Interviewer: What is the target, and where is the site?

Designer: It is the TRUD domain of tRNA pseudouridine synthase D from Legionella pneumophila, and the site spans helices and their connecting loops. All structures, and all verdicts on whether binding strengthens, weakens or holds, are computed rather than measured.

Interviewer: The target sequence is: GVPNYFGEQRFGRDGGNLIKAEEILVQGRKVKDRFLKGMYFSAARSWLYNLILSRRVKESSWNLPLLGDVIQLVGSNSIFVNDKSLDEQLLQRIGEKDVSPASPLPGRSKNLVKGTALQIINEVYAEWSAWLDGLEKNGLEEAWRANILY

The starting nanobody, numbered sequentially, is: EVQLVESGGGLVQPGGSLTLSCAASGFTFSRFVMAWYRQAPGKKRELVAGILEGGFPEYMDSVKGRFTISRDNAKNSVYLQMNSLRAEDTAVYYCAAIYLSDDPDGDETYYWGQGTLVTVSS

This is the structural model for those sequences.
Amino acid sequence: GVPNYFGEQRFGRDGGNLIKAEEILVQGRKVKDRFLKGMYFSAARSWLYNLILSRRVKESSWNLPLLGDVIQLVGSNSIFVNDKSLDEQLLQRIGEKDVSPASPLPGRSKNLVKGTALQIINEVYAEWSAWLDGLEKNGLEEAWRANILY
Amino acid sequence: EVQLVESGGGLVQPGGSLTLSCAASGFTFSRFVMAWYRQAPGKKRELVAGILEGGFPEYMDSVKGRFTISRDNAKNSVYLQMNSLRAEDTAVYYCAAIYLSDDPDGDETYYWGQGTLVTVSS
């Protein structure tokens, strides 16, 4: 499998998608069209997910079940929280393409992720707190995306 | 003058595929959000897919996994690849260009094409 990044060109590294998202989330720009606003929020959430996944890739842990990781069943929205460090049964299930560690699409926390996994996420969130605050103010709920693209 | 010209509609069997195209002129294409809407007889016009200025696509749930929106800023064109078509996809499909003004309190402005008919029938 490979790291399950959103494609970078889609975030407006070549344009203003993230600039517009920041205007809405941080600077209070009003957009009446709910769909259009949701598109910018989705771009912002996808960007932050990529930053979290990138930290996991840099630390060689994107495909390992860290203590406190949210684990997603492949092909499903079903999740559970890993309560063991480097669980061998989970490692085997990952190798069998049955489950994957997951990283958040940011929003209001459901307090699922714990431990080492949460520490990594919080280090990224500290750099982007204004965006996270904006997403929460706009009613976005935390969701999960599998780290591994099988 | 803003012009949006759709093409690629037609009659297709369930499970089939079509590619819709929208050629745009009269504005700075890269500054606009592009979208496809559809309207079946007697129904409200509904969003199908949109794609931001920078190329980030979003889809309504009913078409996710079946439809793909893309844009080519060099050709001033937006596309909708429609796969696994169903009878309920039958509609007139409209290309839309959406402009966010420089005034942060200003309303979004919409420009519409004339539409292209897609009929999914056995």

The first step changes the binder with G55Y and P104I. G55, in CDR2, has no steady contact, and P104, in CDR3, grazes target R29 and K30. What happens?

Designer: The pair is predicted to be harmless, but is not kept. Y55 makes backbone hydrogen bonds with target Q9 and R10, and I104 meets target E23, Q27 and R29. Lost packing elsewhere may offset this.

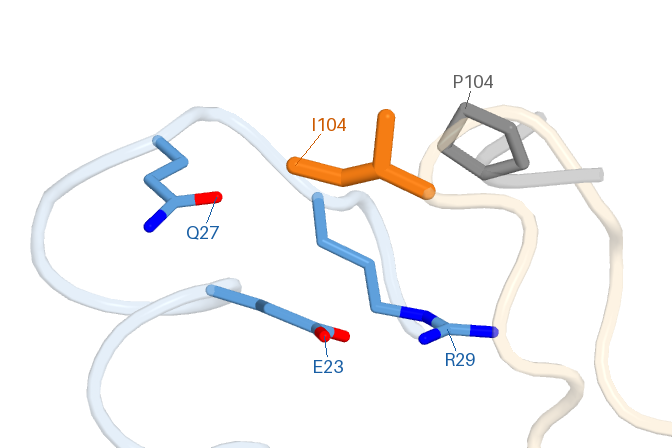
P104I beside target E23, Q27 and R29, with the old side chain gray, the new orange and the target blue. Each close-up shows one of several predicted models, with close polar atoms joined by dashes; the text follows the consensus of the predictions, so the two can differ.

Interviewer: What about V33I, F56D and Y110R? V33 in CDR1 touches target L36, F56 lies against target R10, S42 and A43, and Y110 hydrogen-bonds target D33.

Designer: The calculation disfavors them. D56 and R110 form salt bridges with target R10 and D33, but these may not repay the loss of two aromatic rings.

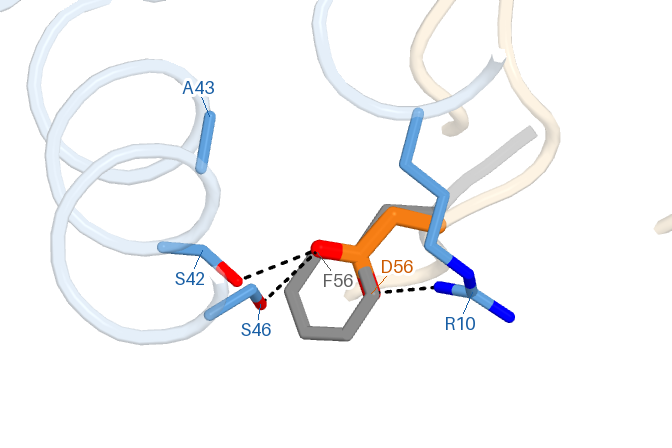
F56D near target R10, S42, A43 and S46, with the old binder overlaid.

Interviewer: And E53I with E108I? E53 hydrogen-bonds target N17 and Y40, and E108 the backbone of target K32 and D33.

Designer: They are predicted to be harmful. No reliable pose emerges, perhaps because isoleucine's side chain cannot hydrogen-bond.

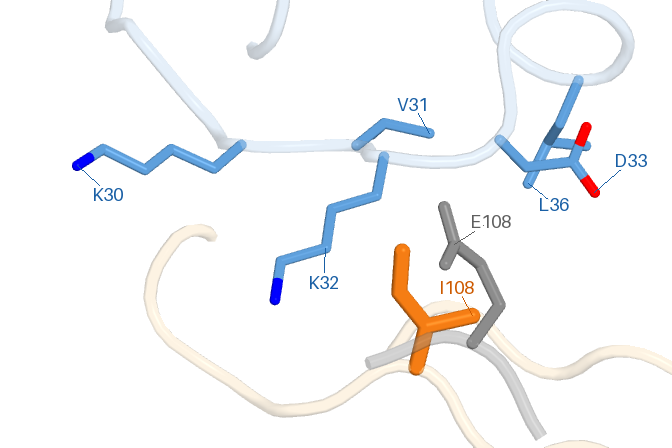
E108I with target K30, V31, K32, D33 and L36.

Interviewer: G54T with E108D? G54 skims target Q9, R10, G12 and N17.

Designer: These are strongly disfavored, and the binder cannot be placed with confidence. Aspartate may fall short of the target backbone, or threonine may crowd CDR2.

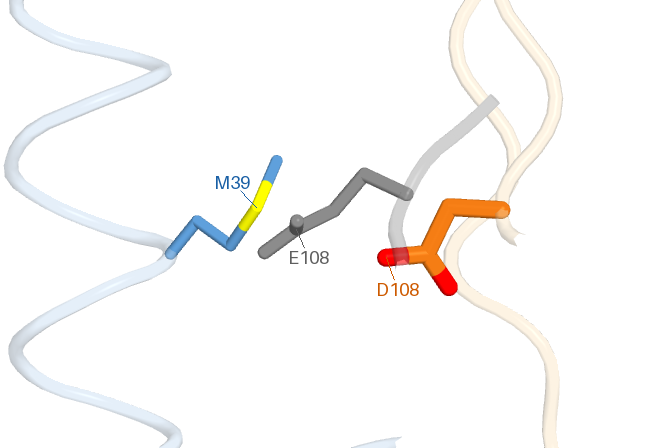
E108D and target M39, with the old binder overlaid.

Interviewer: Next come L52M, P57Q and E58N in CDR2. L52 touches target N17, M39 and Y40, P57 has no steady partner, and E58 meets target F35, M39 and S42.

Designer: They are slightly favored, giving the best design so far. M52 and N58 keep the packing, while binder P104 and G106 gain backbone bonds to target R29. The local contacts don't explain the gain.

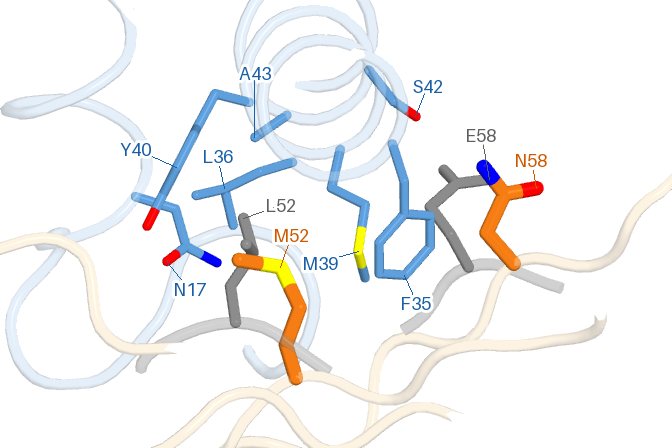
L52M and E58N among target N17, F35, M39, Y40 and S42.

Interviewer: Then F32Y, M52L and N58R? F32 has no steady contact, M52 touches target N17, M39 and Y40, and N58 target F35 and M39.

Designer: That set is disfavored. Although R58 bonds to target G38's backbone, both new CDR3 bonds to target R29 disappear, a possible cause.

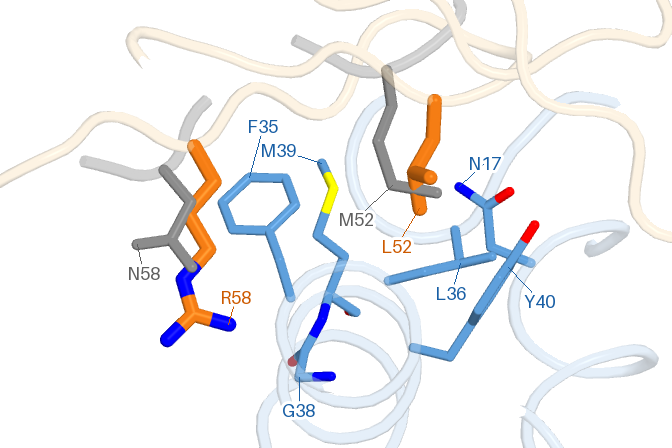
M52L and N58R with target N17, F35, G38, M39 and Y40.

Interviewer: How about G50F, M52V and L100Y? G50 grazes target F35 and M39, while L100, in CDR3, nestles among target K20, R29, V31, L36 and Y40.

Designer: The predicted harm is large. Without a dependable pose, crowding by the added rings is only a guess.

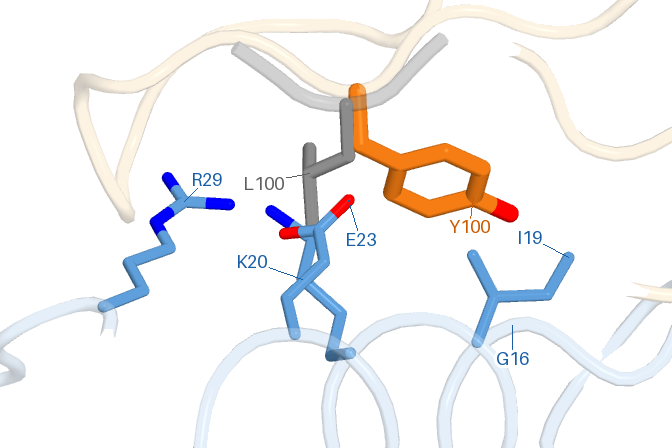
L100Y near target G16, I19, K20, E23 and R29, with the old binder overlaid.

Interviewer: G54A with Y110N? G54 just reaches target Q9, and Y110 contacts target D33.

Designer: The calculation favors them, and both carry forward. A54 gains a backbone bond to target Q9, while N110 only grazes target D33. Alanine may steady the loop, though neither change is isolated.

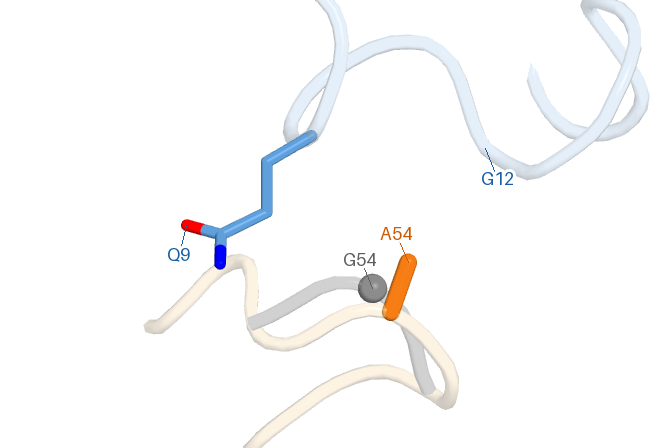
G54A beside target Q9 and G12.

Interviewer: Now G55Y, L100V and N110Y. G55 skims target Q9, and L100 touches target K20, R29, V31 and Y40.

Designer: They are strongly disfavored. No trustworthy pose is available to explain why.

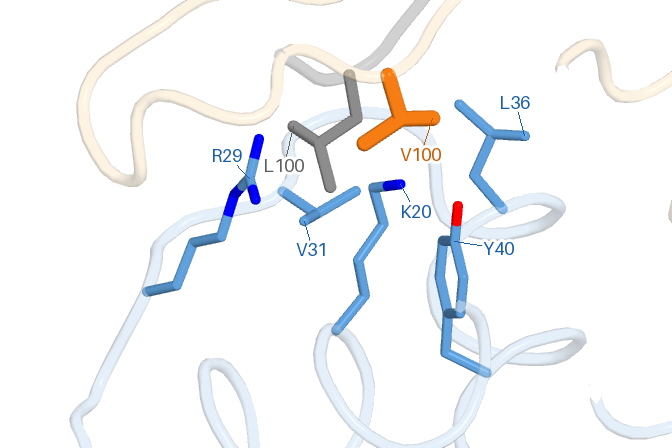
L100V with target K20, R29, V31, L36 and Y40.

Interviewer: What of G55Y, Q57P, L100V and P104I? Q57 brushes target M39, and P104 contacts target E23 and R29.

Designer: These are predicted to be very harmful. V100 misses target Y40, and binder positions 54 and 104 lose their backbone bonds, which probably loosens both loops.

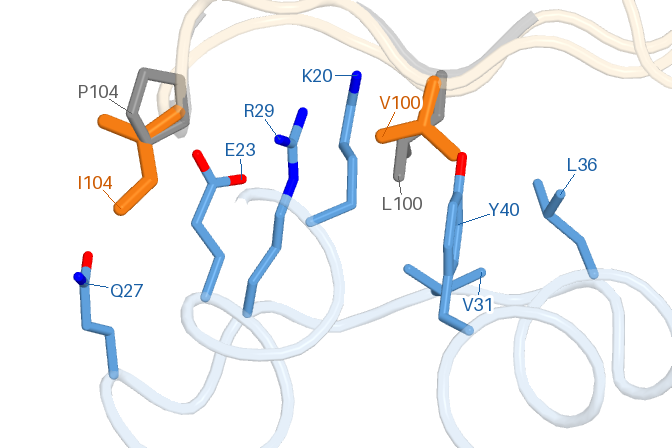
L100V and P104I among target K20, E23, Q27, R29 and Y40.

Interviewer: And just L100V and P104I, from those same contacts?

Designer: The pair is disfavored, though less heavily. I104 lies against target E23, Q27 and R29, but V100 retains only target K20 and V31. Valine may be too short.

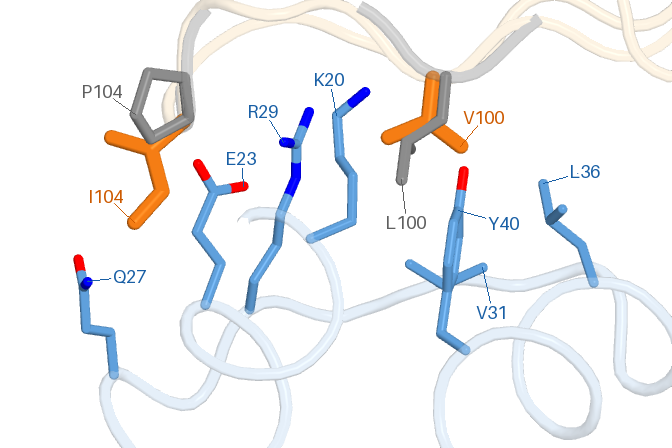
L100V and P104I with target K20, E23, Q27, R29 and V31.

Interviewer: M52L, A54G, Q57P and N58M? Currently M52 touches target L36, M39 and Y40, and A54 bonds to target Q9.

Designer: They are predicted to be harmless, and the best design so far stands. The contacts with target Y40 and Q9 at those positions go, but binder A35 and Y37 engage target F35, perhaps compensating.

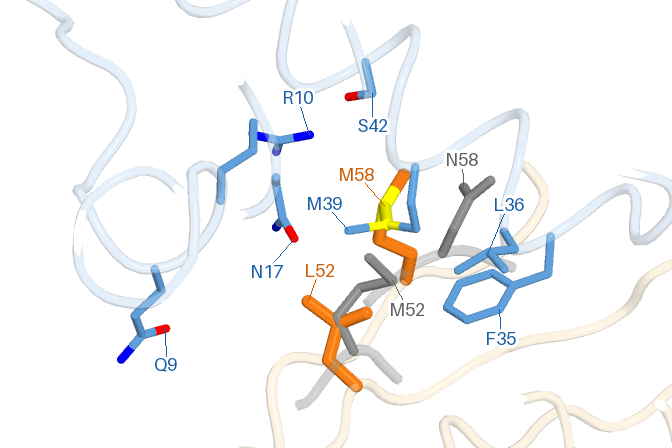
M52L and N58M near target F35, L36 and M39.

Interviewer: Take M52L and A54G with N58E and N110Y instead, where N58 touches target F35 and M39, and N110 skims target D33.

Designer: The calculation strongly disfavors that. The pose is uncertain, and since all four restore starting residues, the cause is unclear.

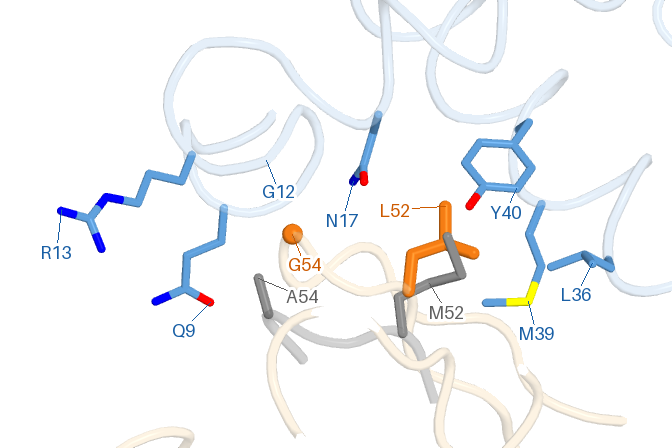
M52L and A54G with target Q9, N17, M39 and Y40.

Interviewer: Q57P with L100V? Q57 brushes target M39, and L100 spans target K20, R29, V31 and Y40.

Designer: This step is predicted to be harmful. V100 reaches only target K20 and L36, again suggesting that leucine's length matters.

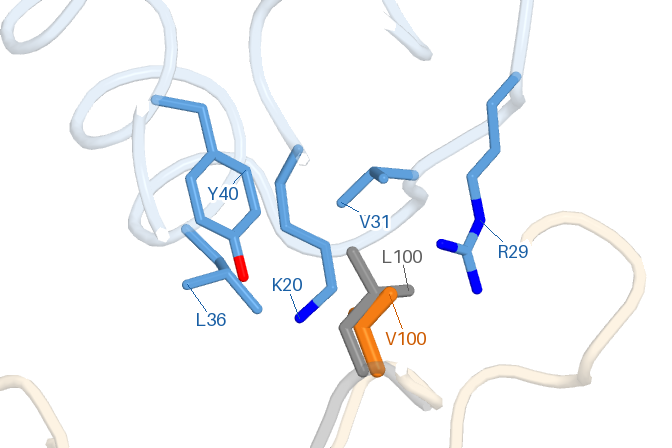
L100V among target K20, R29, V31, L36 and Y40.

Interviewer: What about M52L, Q57P and N58M, all at positions beside target M39?

Designer: They are disfavored. L52 misses target Y40, and binder A54 loses its bond to target Q9. The same set plus A54G is harmless, so alanine's value seems to depend on its neighbours.

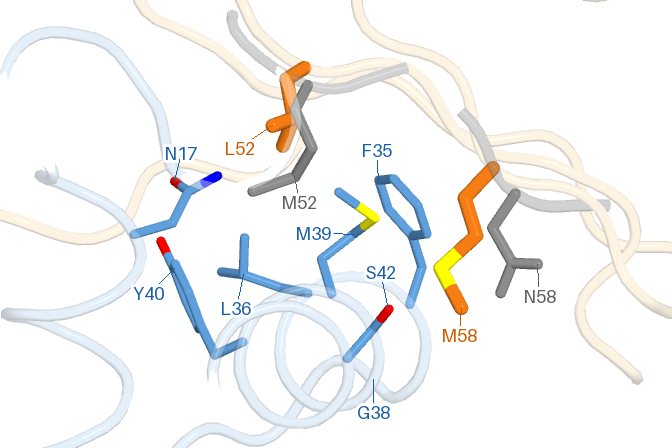
M52L and N58M beside target F35, G38, M39 and Y40.

Interviewer: I51L, F56A, Q57Y and N58V? I51 grazes target F35, and F56 covers target Q9, R10, M39 and S42.

Designer: Harm is predicted. A56 keeps only target R10, so the missing ring is a plausible cause.

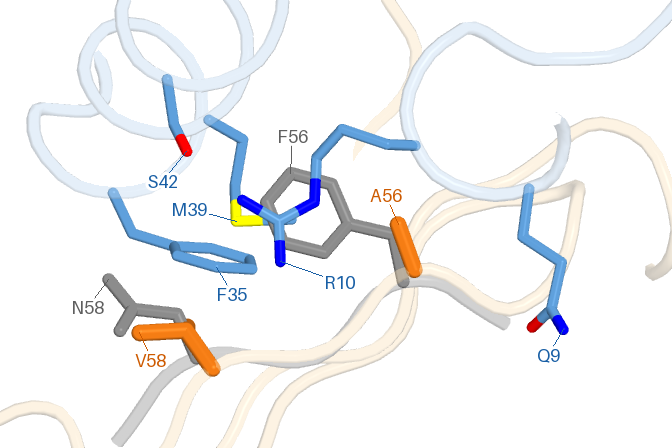
F56A and N58V with target Q9, R10, F35, M39 and S42.

Interviewer: A54Q, Q57V and P104Q? A54 and P104 make backbone bonds to target Q9 and R29, respectively.

Designer: They come out harmless and are not kept. Both bonds survive, and the glutamines add others to target R13 and Q27, perhaps balanced by contacts lost elsewhere.

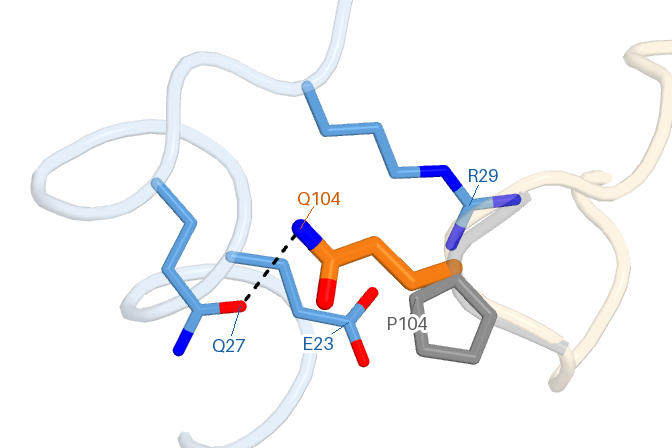
P104Q beside target E23, Q27 and R29.

Interviewer: G50L, M52L, P104I and N110Y? G50 skims target F35, M52 touches target L36, M39 and Y40, and P104 target E23 and R29.

Designer: They are predicted to be helpful, making a new best design so far. L50 rests against target F35, L36 and M39, and L52 against target N17, M39 and Y40. I104 forms a backbone bond with target K30, and Y110 hydrogen-bonds target D33. Leucine plausibly fills hydrophobic space that glycine leaves open, although the four changes share the credit.

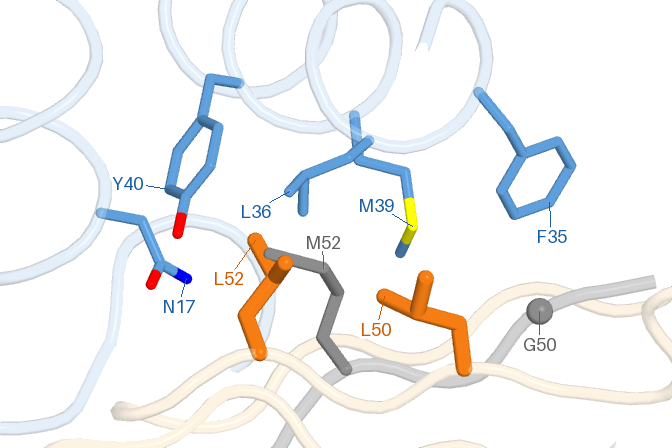
G50L and M52L among target N17, F35, L36, M39 and Y40.

Interviewer: From there, L50G, A54G, N58M and I104P? A54 now touches target G12 and G16, and N58 target F35 and M39.

Designer: They are heavily disfavored. M58 adds target G38, but G50, G54 and P104 make only glancing contacts, so lost packing is the likely reason.

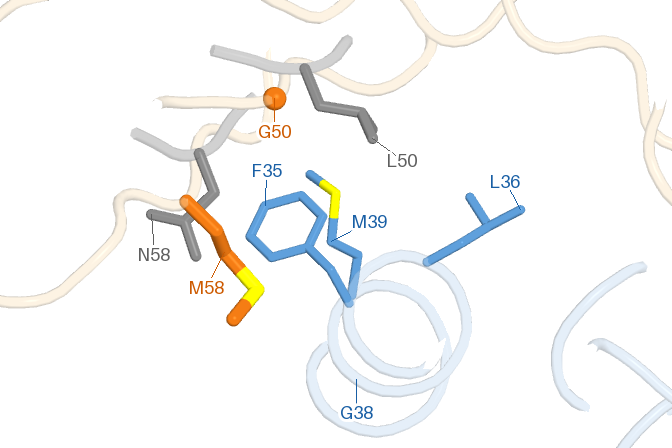
L50G and N58M with target F35, L36, G38 and M39.

Interviewer: Which design is best overall?

Designer: The one carrying G50L, G54A, P57Q, E58N and P104I. The calculation strongly favors it over the start, with moderate confidence in its interface. Its sequence is: EVQLVESGGGLVQPGGSLTLSCAASGFTFSRFVMAWYRQAPGKKRELVALILEAGFQNYMDSVKGRFTISRDNAKNSVYLQMNSLRAEDTAVYYCAAIYLSDDIDGDETYYWGQGTLVTVSS

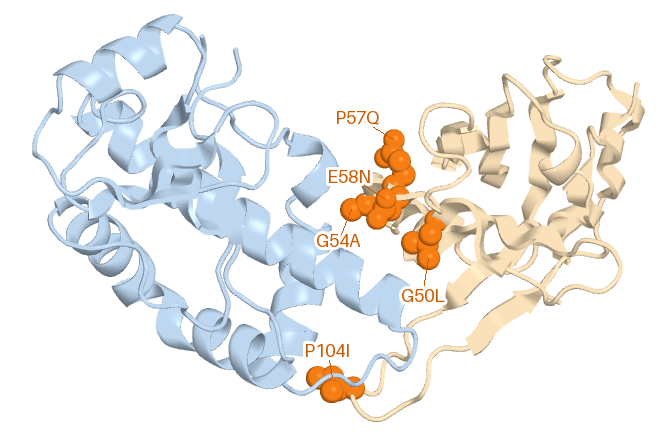
The final complex, with the target pale blue, the binder pale orange and changed side chains as orange spheres.

Interviewer: What does this target want from a binder?

Designer: The predictions favor hydrophobic cover for target F35, L36, M39 and Y40, supplied by binder V33, L47, L50 and L52. They also favor an aromatic ring at binder 56 against target R10, and a leucine at binder 100 spanning target K20 and Y40.

Polar contacts surround that core: binder E53 bonds to target Y40, binder D107 pairs with target K32, and binder E108 and Y110 hold the target loop at K32 and D33. The CDR3 backbone engages target R29 and K30.

Designs that put valine or tyrosine at binder 100, remove the ring at 56 or replace E108 are all disfavored, though each carries other changes too. Extra hydrogen bonds or salt bridges do not guarantee stronger predicted binding, especially when packing is lost.